# Designing a nanobody against a DUF4936 protein from Aquitalea

The target, a DUF4936 domain-containing protein from Aquitalea: MISDFALLQSLQTIEESQPMSCELYVYYKICPEQAPLLLPRLRQMQAGLSAHGVQASLLCRQDEAQQDGLHTWMEVYRQVSDARMFTRQLQQALCDCGLDQVLTARHAEWFVPVAGEERQSRRRE

The starting nanobody, numbered sequentially along its chain: QVQLVESGGGLVQAGGSLRLSCAASGATSGIKAYTWFRQAPGKEREFVAAVLVKGGYTTYLPSVKGRFTISRDNAKNTVYLQMSSLKPEDTAVYYCGGVELSPSNKYKLKDYWGQGTQVTVSS

The two are predicted to dock like this:
């Protein structure tokens, strides 16, 4: 249910009030037989997006094998410092890889650290 | 090990045609899909076309759909990209790719890439 415009408007408000990096989680359903067509395109898309220090990964839900035959995949983008710019870059990368017309039911959610939290706070607080 | 070798690139005038070839050799039985990507100077690598080995399903970047056709010759282990109605914006190095999925881990992916072949479309 997320339009790019509505997502951008929400993130503009958050970014102006928060200097910390953001994380984006994008998920959708995939037919497993299509994985060989999708995985190399997603890998290339994510490699190109990493040029700005963004950490990207691709996950699948662990125990989905018998439901309707579809699997849930999740793209994860961490250390996003400019969410508005990244949203535009992500849309362009989808188009460059021909994924924008194939992955049409993408659900996107932005997250920020809880106030006062550090990423990877192995050293005590 | 899989080796992919592209050929058929060159200089062509706008509106012209070229056919790229990608010869696959080595242990290709695990390849599930073949792809074409391209990269113009100063731009990100861009998907062009792909074909599934099983069933032959094809997919294309929208801007080349109707102008480009990906195909395979199983006997020669060769993948083709027939390019027609070429435009200056199609100028790029074109890379052939092969996708292998592990039999023991359905999403452990290994990509094979060729060295690329230059296509230059003059106006």
């Amino acid at each position: 249910m997320i339009s790019d415009f509505a997502l951008l408007q929400s993130l503009q408000t958050i970014e102006e009030s928060q200097p910390m990096s953001c994380e984006l989680y994008v998920y959708y359903k995939i037919c497993p037989e299509q994985a060989p067509l999708l995985l190399p395109r997603l890998r290339q898309m994510q490699a190109g997006l990493s040029a700005h220090g963004v950490q990207a990964s691709l996950l699948c839900r662990q125990d989905e094998a018998q439901q309707d035959g579809l699997h849930t995949w999740m793209e994860v983008y961490r250390q996003v410092s400019d969410a508005r710019m990244f949203t535009r870059q992500l849309q362009q990368a989808l188009c460059d890889c021909g994924l924008d017309q194939v992955l049409t039911a993408r659900h996107a959610e932005w997250f920020v650290p809880v106030a006062g939290e550090e990423r990877q706070s192995r050293r005590r607080e | 090990q899989v080796q992919l070798v592209e050929s058929g690139g060159g200089l062509v005038q706008a509106g012209g045609s070229l056919r790229l070839s990608c010869a696959a050799s080595g242990a290709t039985s695990g390849i599930k899909a073949y792809t074409w990507f391209r990269q113009a100077p100063g731009k990100e690598r861009e998907f062009v076309a792909a074909v599934l080995v099983k069933g032959g399903y094809t997919t294309y970047l929208p801007s080349v759909k109707g102008r480009f056709t990906i195909s395979r010759d199983n006997a020669k282990n060769t993948v083709y990209l027939q390019m027609s109605s070429l435009k200056p914006e199609d100028t790029a190095v074109y890379y052939c790719g092969g996708v292998e999925l592990s039999p023991s881990n359905k999403y452990k992916l290994k990509d094979y890439w060729g060295q690329g072949t230059q296509v230059t479309v003059s106006s």

All structures and outcomes below are computed predictions, and none has been tested experimentally.

1. The first variant, S102D, replaces a serine in the binder's CDR3 that has no stable contact with the target. Predicted binding is essentially unchanged, and the starting design remains the running best. Asp102 makes no stable contact either, and although the binder's Tyr107 and Leu109 lose some packing, the charge seems to matter little here.

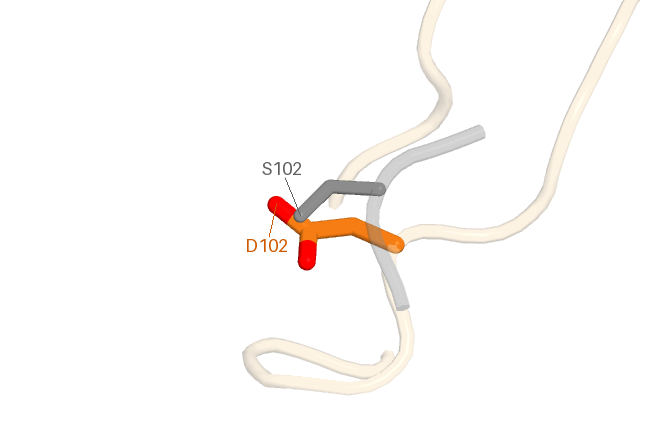
S102D, with no target residue near enough to draw; in the close-ups the old side chain is gray, the new one orange and target residues blue. Here and below, any dashes link polar atoms that lie close in one sampled model; some don't hold up in repeat predictions, and the text doesn't count them.

2. L109I alters a CDR3 leucine that rests against the target's Leu39 and Arg43. The modelled interface is about as good as before, and the substitution is not kept. Isoleucine reaches the same two residues, as might be expected of a similarly sized hydrocarbon side chain.

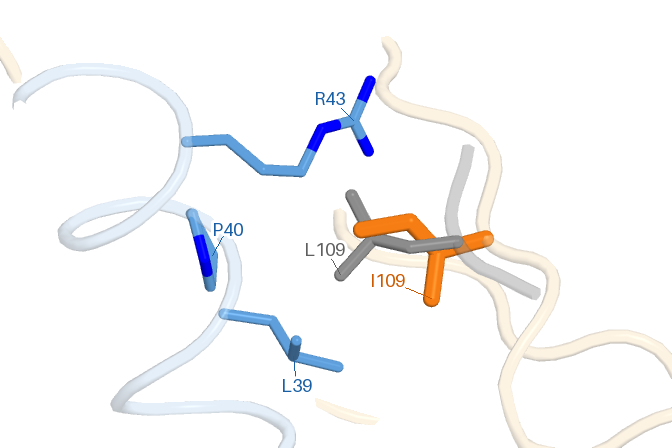
L109I beside target residues Leu39, Pro40 and Arg43.

3. Y57G removes a CDR2 ring that lies against the target's Leu37. Predicted affinity holds level, so Tyr57 stays. Glycine only grazes Leu37, while the binder's Thr59 gains a hydrogen bond to the target's Arg41. Either the ring contributes little or the new bond offsets its loss.

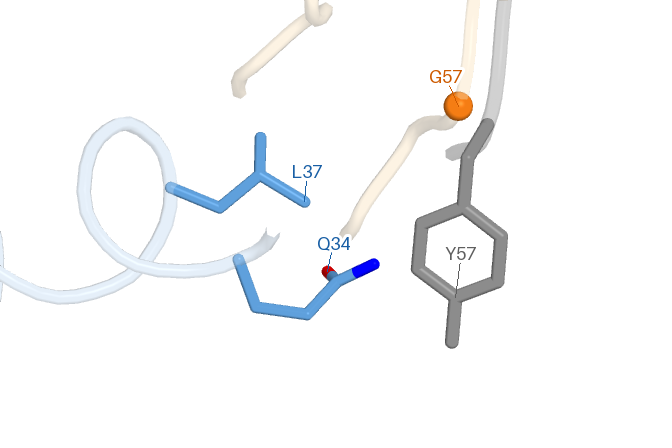
Y57G with Gln34 and Leu37 of the target.

4. A50F enlarges a CDR2 alanine that just brushes the target's Leu37. The variant is strongly disfavored by the calculation and is discarded. No reliable binding arrangement emerges, which suggests that a phenyl ring cannot fit between the two proteins here.

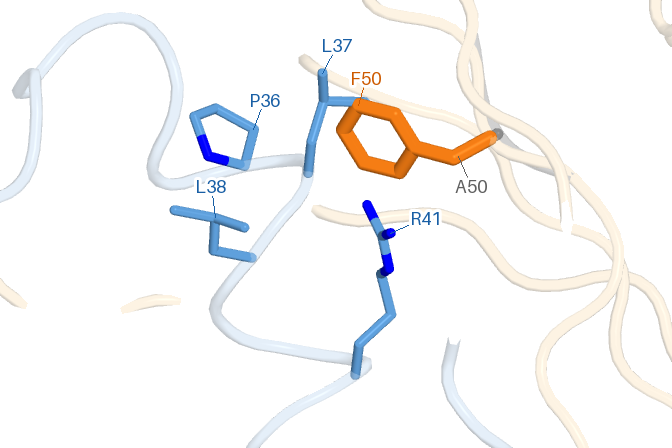
A50F, superimposed on the earlier design's pose, near target residues Pro36, Leu37 and Arg41.

5. A33H/T35F/T59S changes two CDR1 residues and one in CDR2. Ala33 sits against the target's Pro36, Thr35 lightly touches Pro40, and Thr59 contacts Leu37. Predicted binding is reduced, and the starting design stands. The variant cannot be placed on the target with confidence. Two new rings may crowd the prolines, but the three effects cannot be separated.

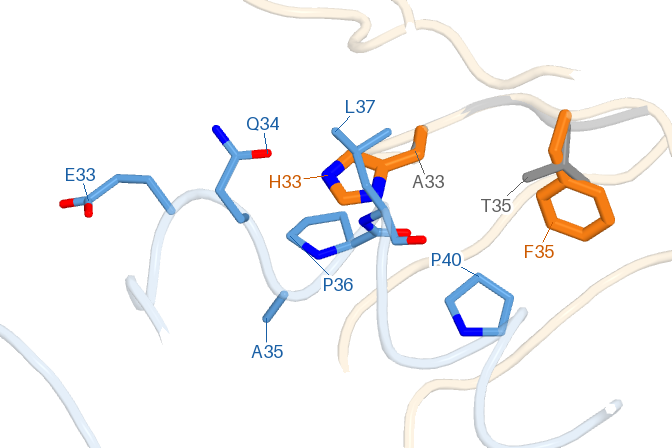
A33H and T35F, overlaid on the earlier pose, with the target's Pro36, Leu37 and Pro40.

6. L109Y puts an aromatic residue in place of the leucine that contacts the target's Leu39 and Arg43. The modelled interface improves, and this variant becomes the running best. Tyr109 keeps the Leu39 contact and forms a backbone hydrogen bond with Arg43. The binder's Tyr107, meanwhile, exchanges the target's His71 and Trp73 for Gln62. Since isoleucine brought no gain, the broader ring may cover this largely nonpolar patch better than an aliphatic side chain does.

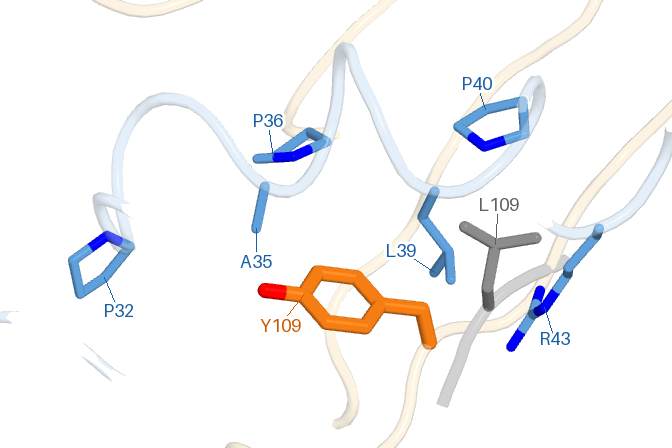
L109Y among target residues Ala35, Pro36, Leu39 and Arg43.

7. Y57H/Y109R replaces two binder tyrosines, one lying on the target's Leu37 and the other meeting Leu39 and Arg43. Predicted affinity decreases sharply, and both tyrosines are retained. The model finds no convincing complex. Because position 57 tolerated glycine, suspicion falls on Arg109, which would bring positive charge near the target's Arg43, though neither substitution is tested alone.

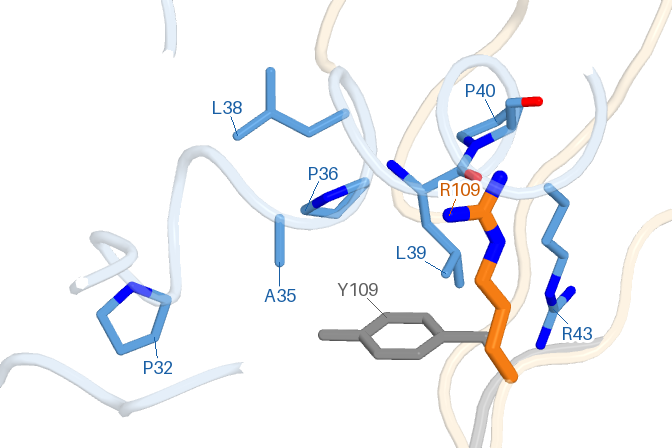
Y109R, set onto the earlier pose, near the target's Pro36, Leu39 and Arg43.

8. V99I lengthens a CDR3 valine that touches the target's Pro36 and Pro40. The calculation shows no real preference, and valine stays. Ile99 packs against Pro40 alone, and the binder's Thr35 now does so too. The extra carbon appears to redistribute the packing without improving it.

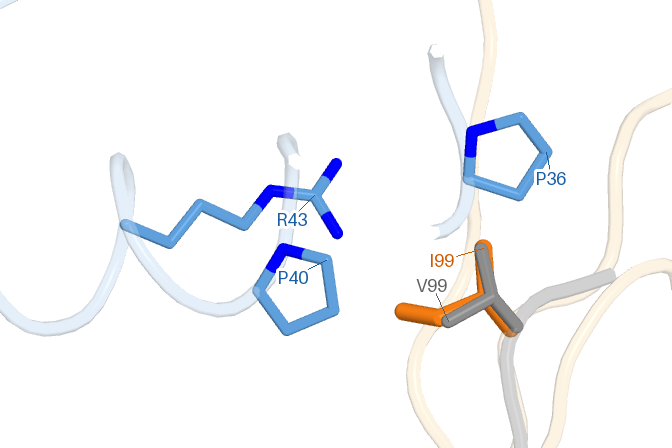
V99I with target residues Pro36, Pro40 and Arg43.

9. L52P/V99W/Y107I alters three contacting residues of the binder. Leu52 lies on the target's Pro36 and Leu37, Val99 on Pro36 and Pro40, and Tyr107 on Cys60 and Gln62. The modelled interface deteriorates severely, and the variant is dropped. It has no dependable pose. Proline could distort CDR2, tryptophan could overfill its site, or isoleucine could fall short of the tyrosine's reach.

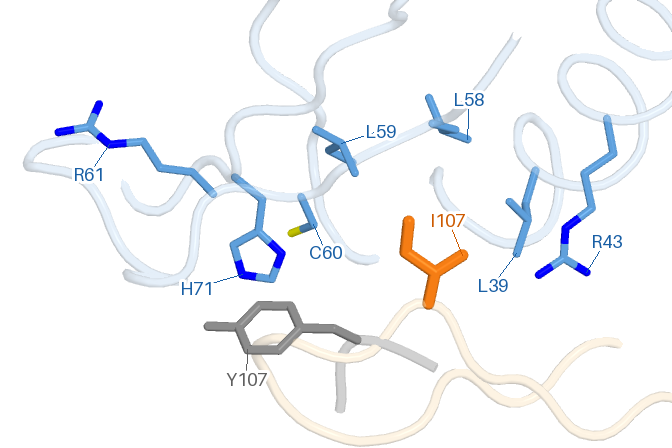
Y107I with the target's Leu39, Cys60, Arg61 and His71.

10. L101R/S102D/D111E lies wholly in CDR3. In the running best, neither Leu101 nor Ser102 has a persistent contact, while Asp111 forms a salt bridge with the target's Arg43. Predicted affinity increases, and all three substitutions are carried forward. Glu111 packs against the target's Leu39 and Pro40 without that salt bridge, Arg101 skims Pro32 and His71, and Asp102 stays clear. The binder's Trp113 now reaches Pro40 and Tyr107 regains His71, although a few contacts are lost, including the hydrogen bond of Tyr109. Better packing may explain the gain. S102D was neutral earlier, but no single substitution can be credited.

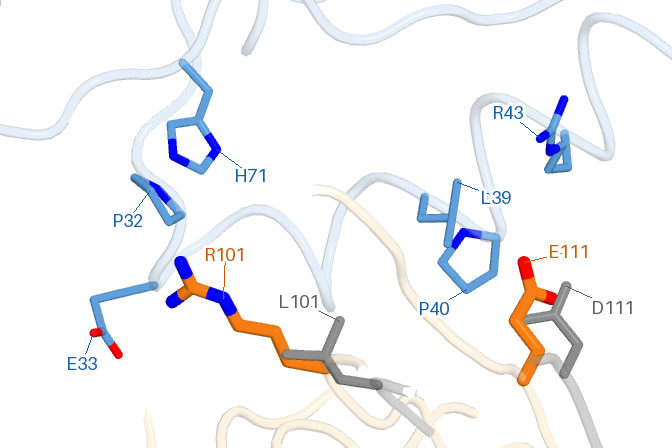
D111E and L101R with target residues Pro32, Leu39, Pro40, Arg43 and His71.

11. A33F/Y57H changes the alanine against the target's Pro36 and the tyrosine against Leu37. Predicted binding is greatly reduced, leaving the running best in place. The binder is no longer confidently positioned. As in variant 5, a ring at position 33 may be too bulky, but His57 has also appeared in a disfavored variant and cannot be excluded as a cause.

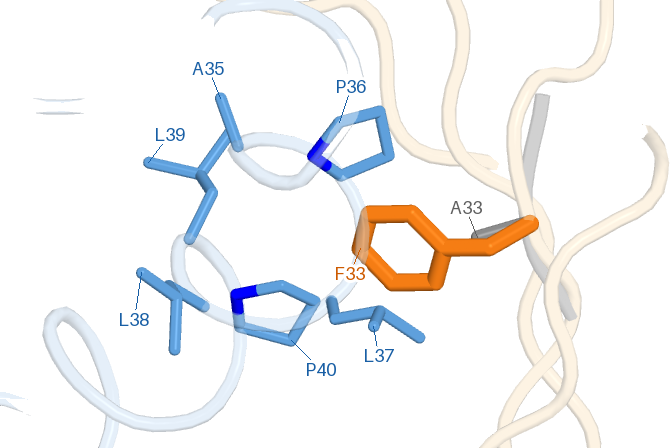
A33F, superimposed on the earlier pose, beside the target's Ala35, Pro36 and Leu37.

12. Y109W/E111K acts on two CDR3 residues. Tyr109 by now contacts the target's Ala35, Pro36, Leu39 and Trp73, and Glu111 contacts Leu39 and Pro40. The calculation strongly disfavors the pair, and neither is adopted. No trustworthy complex results. The indole may be too large, or the lysine may be repelled by the target's nearby Arg43.

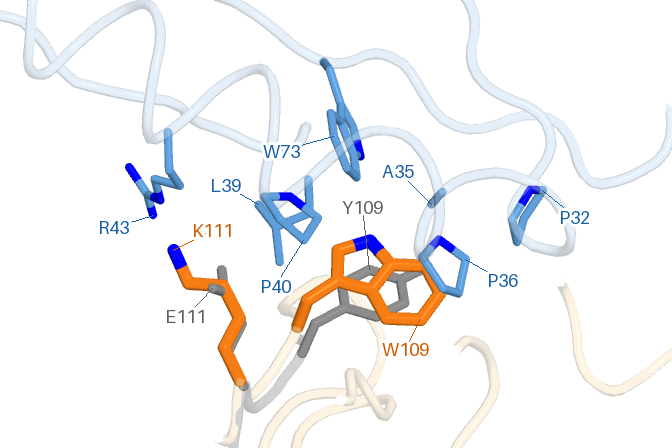
Y109W and E111K, overlaid on the earlier pose, with target residues Leu39, Pro40, Arg43 and Trp73.

13. T59V/K108R replaces a CDR2 threonine, now only grazing the target's Leu37 and Arg41, and a CDR3 lysine with no lasting contact. Predicted binding is improved, making this the running best. Val59 touches the same residues just as lightly, and Arg108 gains no stable partner. The contacts do not explain the gain or show which substitution produces it.

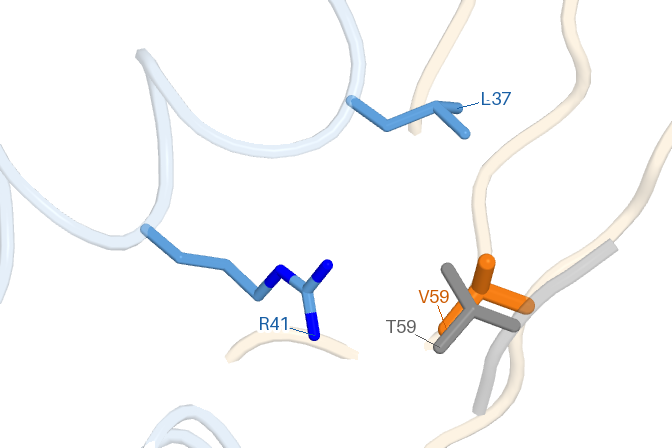
T59V beside Leu37 and Arg41 of the target.

14. E111K, now alone, reverses the charge of the binder residue lying on the target's Leu39 and Pro40. There is a large decrease in predicted affinity, and Glu111 is kept. The variant lacks a credible pose, plausibly because lysine and the target's Arg43 repel each other. This substitution could thus account for variant 12, leaving the effect of Trp109 unknown.

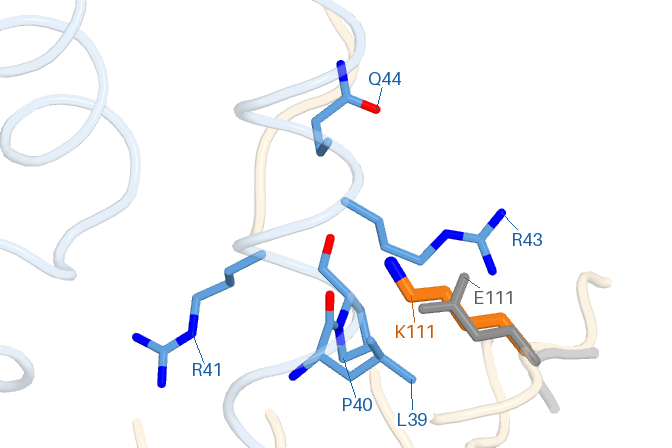
E111K, set onto the earlier pose, near the target's Leu39, Pro40 and Arg43.

15. T35M/E111W enlarges two binder residues that both touch the target's Pro40, with Glu111 also meeting Leu39. The modelled interface deteriorates markedly, and the pair is set aside. The new side chains keep those contacts, but the binder's Trp113 loses Pro40. Crowding or the loss of negative charge near the target's Arg43 could be responsible.

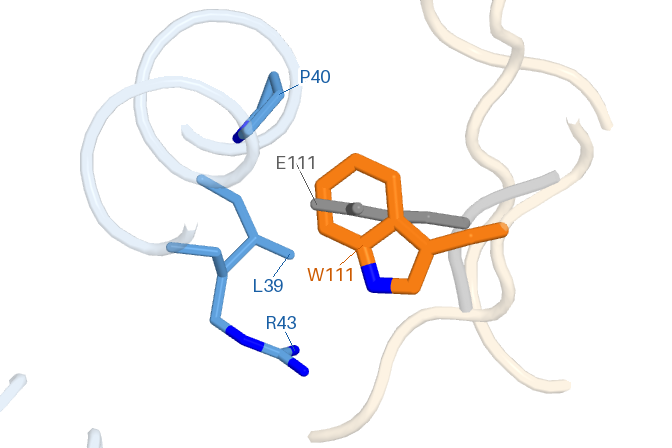
E111W with target residues Leu39, Pro40 and Arg43.

16. A50P returns to the CDR2 alanine in slight contact with the target's Leu37. Predicted binding is much reduced, so alanine remains. Pro50 does pack against Leu37, but the binder's Thr35 and Glu111 lose the target's Pro40, and Phe37 loses Arg41. Proline may distort the backbone and, like phenylalanine, take up more room than this position allows.

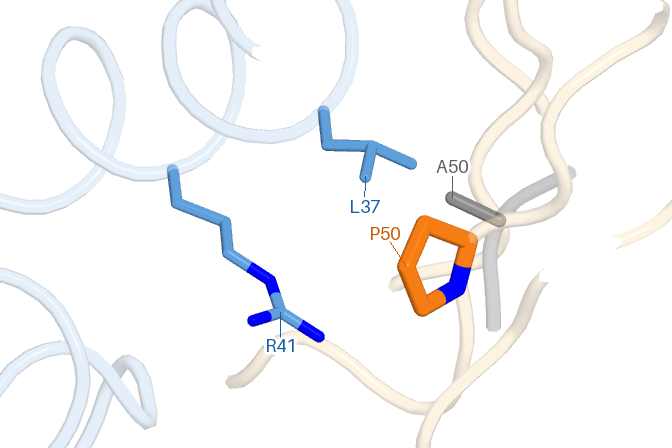
A50P beside the target's Leu37 and Arg41.

The best design overall is variant 13, which carries T59V/L101R/S102D/K108R/L109Y/D111E. The calculation favors it by a wide margin over the starting design and models its interface with confidence.

Its sequence: QVQLVESGGGLVQAGGSLRLSCAASGATSGIKAYTWFRQAPGKEREFVAAVLVKGGYTVYLPSVKGRFTISRDNAKNTVYLQMSSLKPEDTAVYYCGGVERDPSNKYRYKEYWGQGTQVTVSS

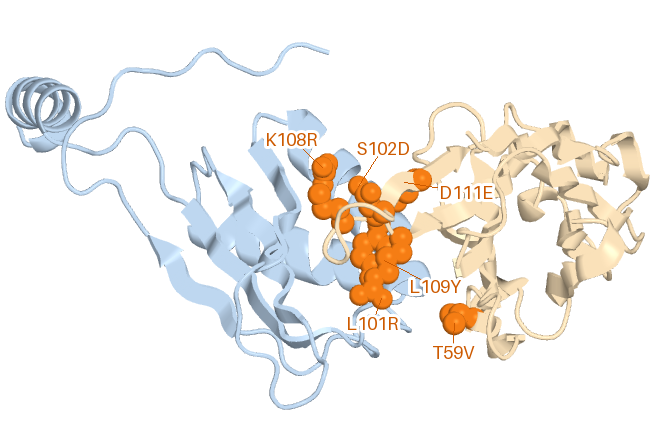
The final complex, with the target pale blue, the binder pale orange and side chains that differ from the start as orange spheres.

The predictions favor a binder that covers the target's helical, largely nonpolar patch of Pro36, Leu37, Leu39 and Pro40. Binder residues Lys32, Ala33, Thr35 and Val99 fit against the prolines, while Leu52 and the dispensable Tyr57 rest on Leu37. The framework contributes too, with Phe37, Arg45, Phe47 and Trp113 covering the target's Pro40, Arg41 and Gln44. In CDR3, Tyr107 extends to the target's Cys60, Gln62 and His71. Position 109 does best with tyrosine among the residues tried, and position 111 with an acidic side chain, glutamate in the final design.

The calculation argues most clearly against lysine at binder position 111 and phenylalanine or proline at 50, where small alanine is preferred. Bulky residues at 33 and 35, tryptophan at 99 or 111, arginine at 109 and histidine at 57 also warrant caution, although each is disfavored only in combination with other substitutions.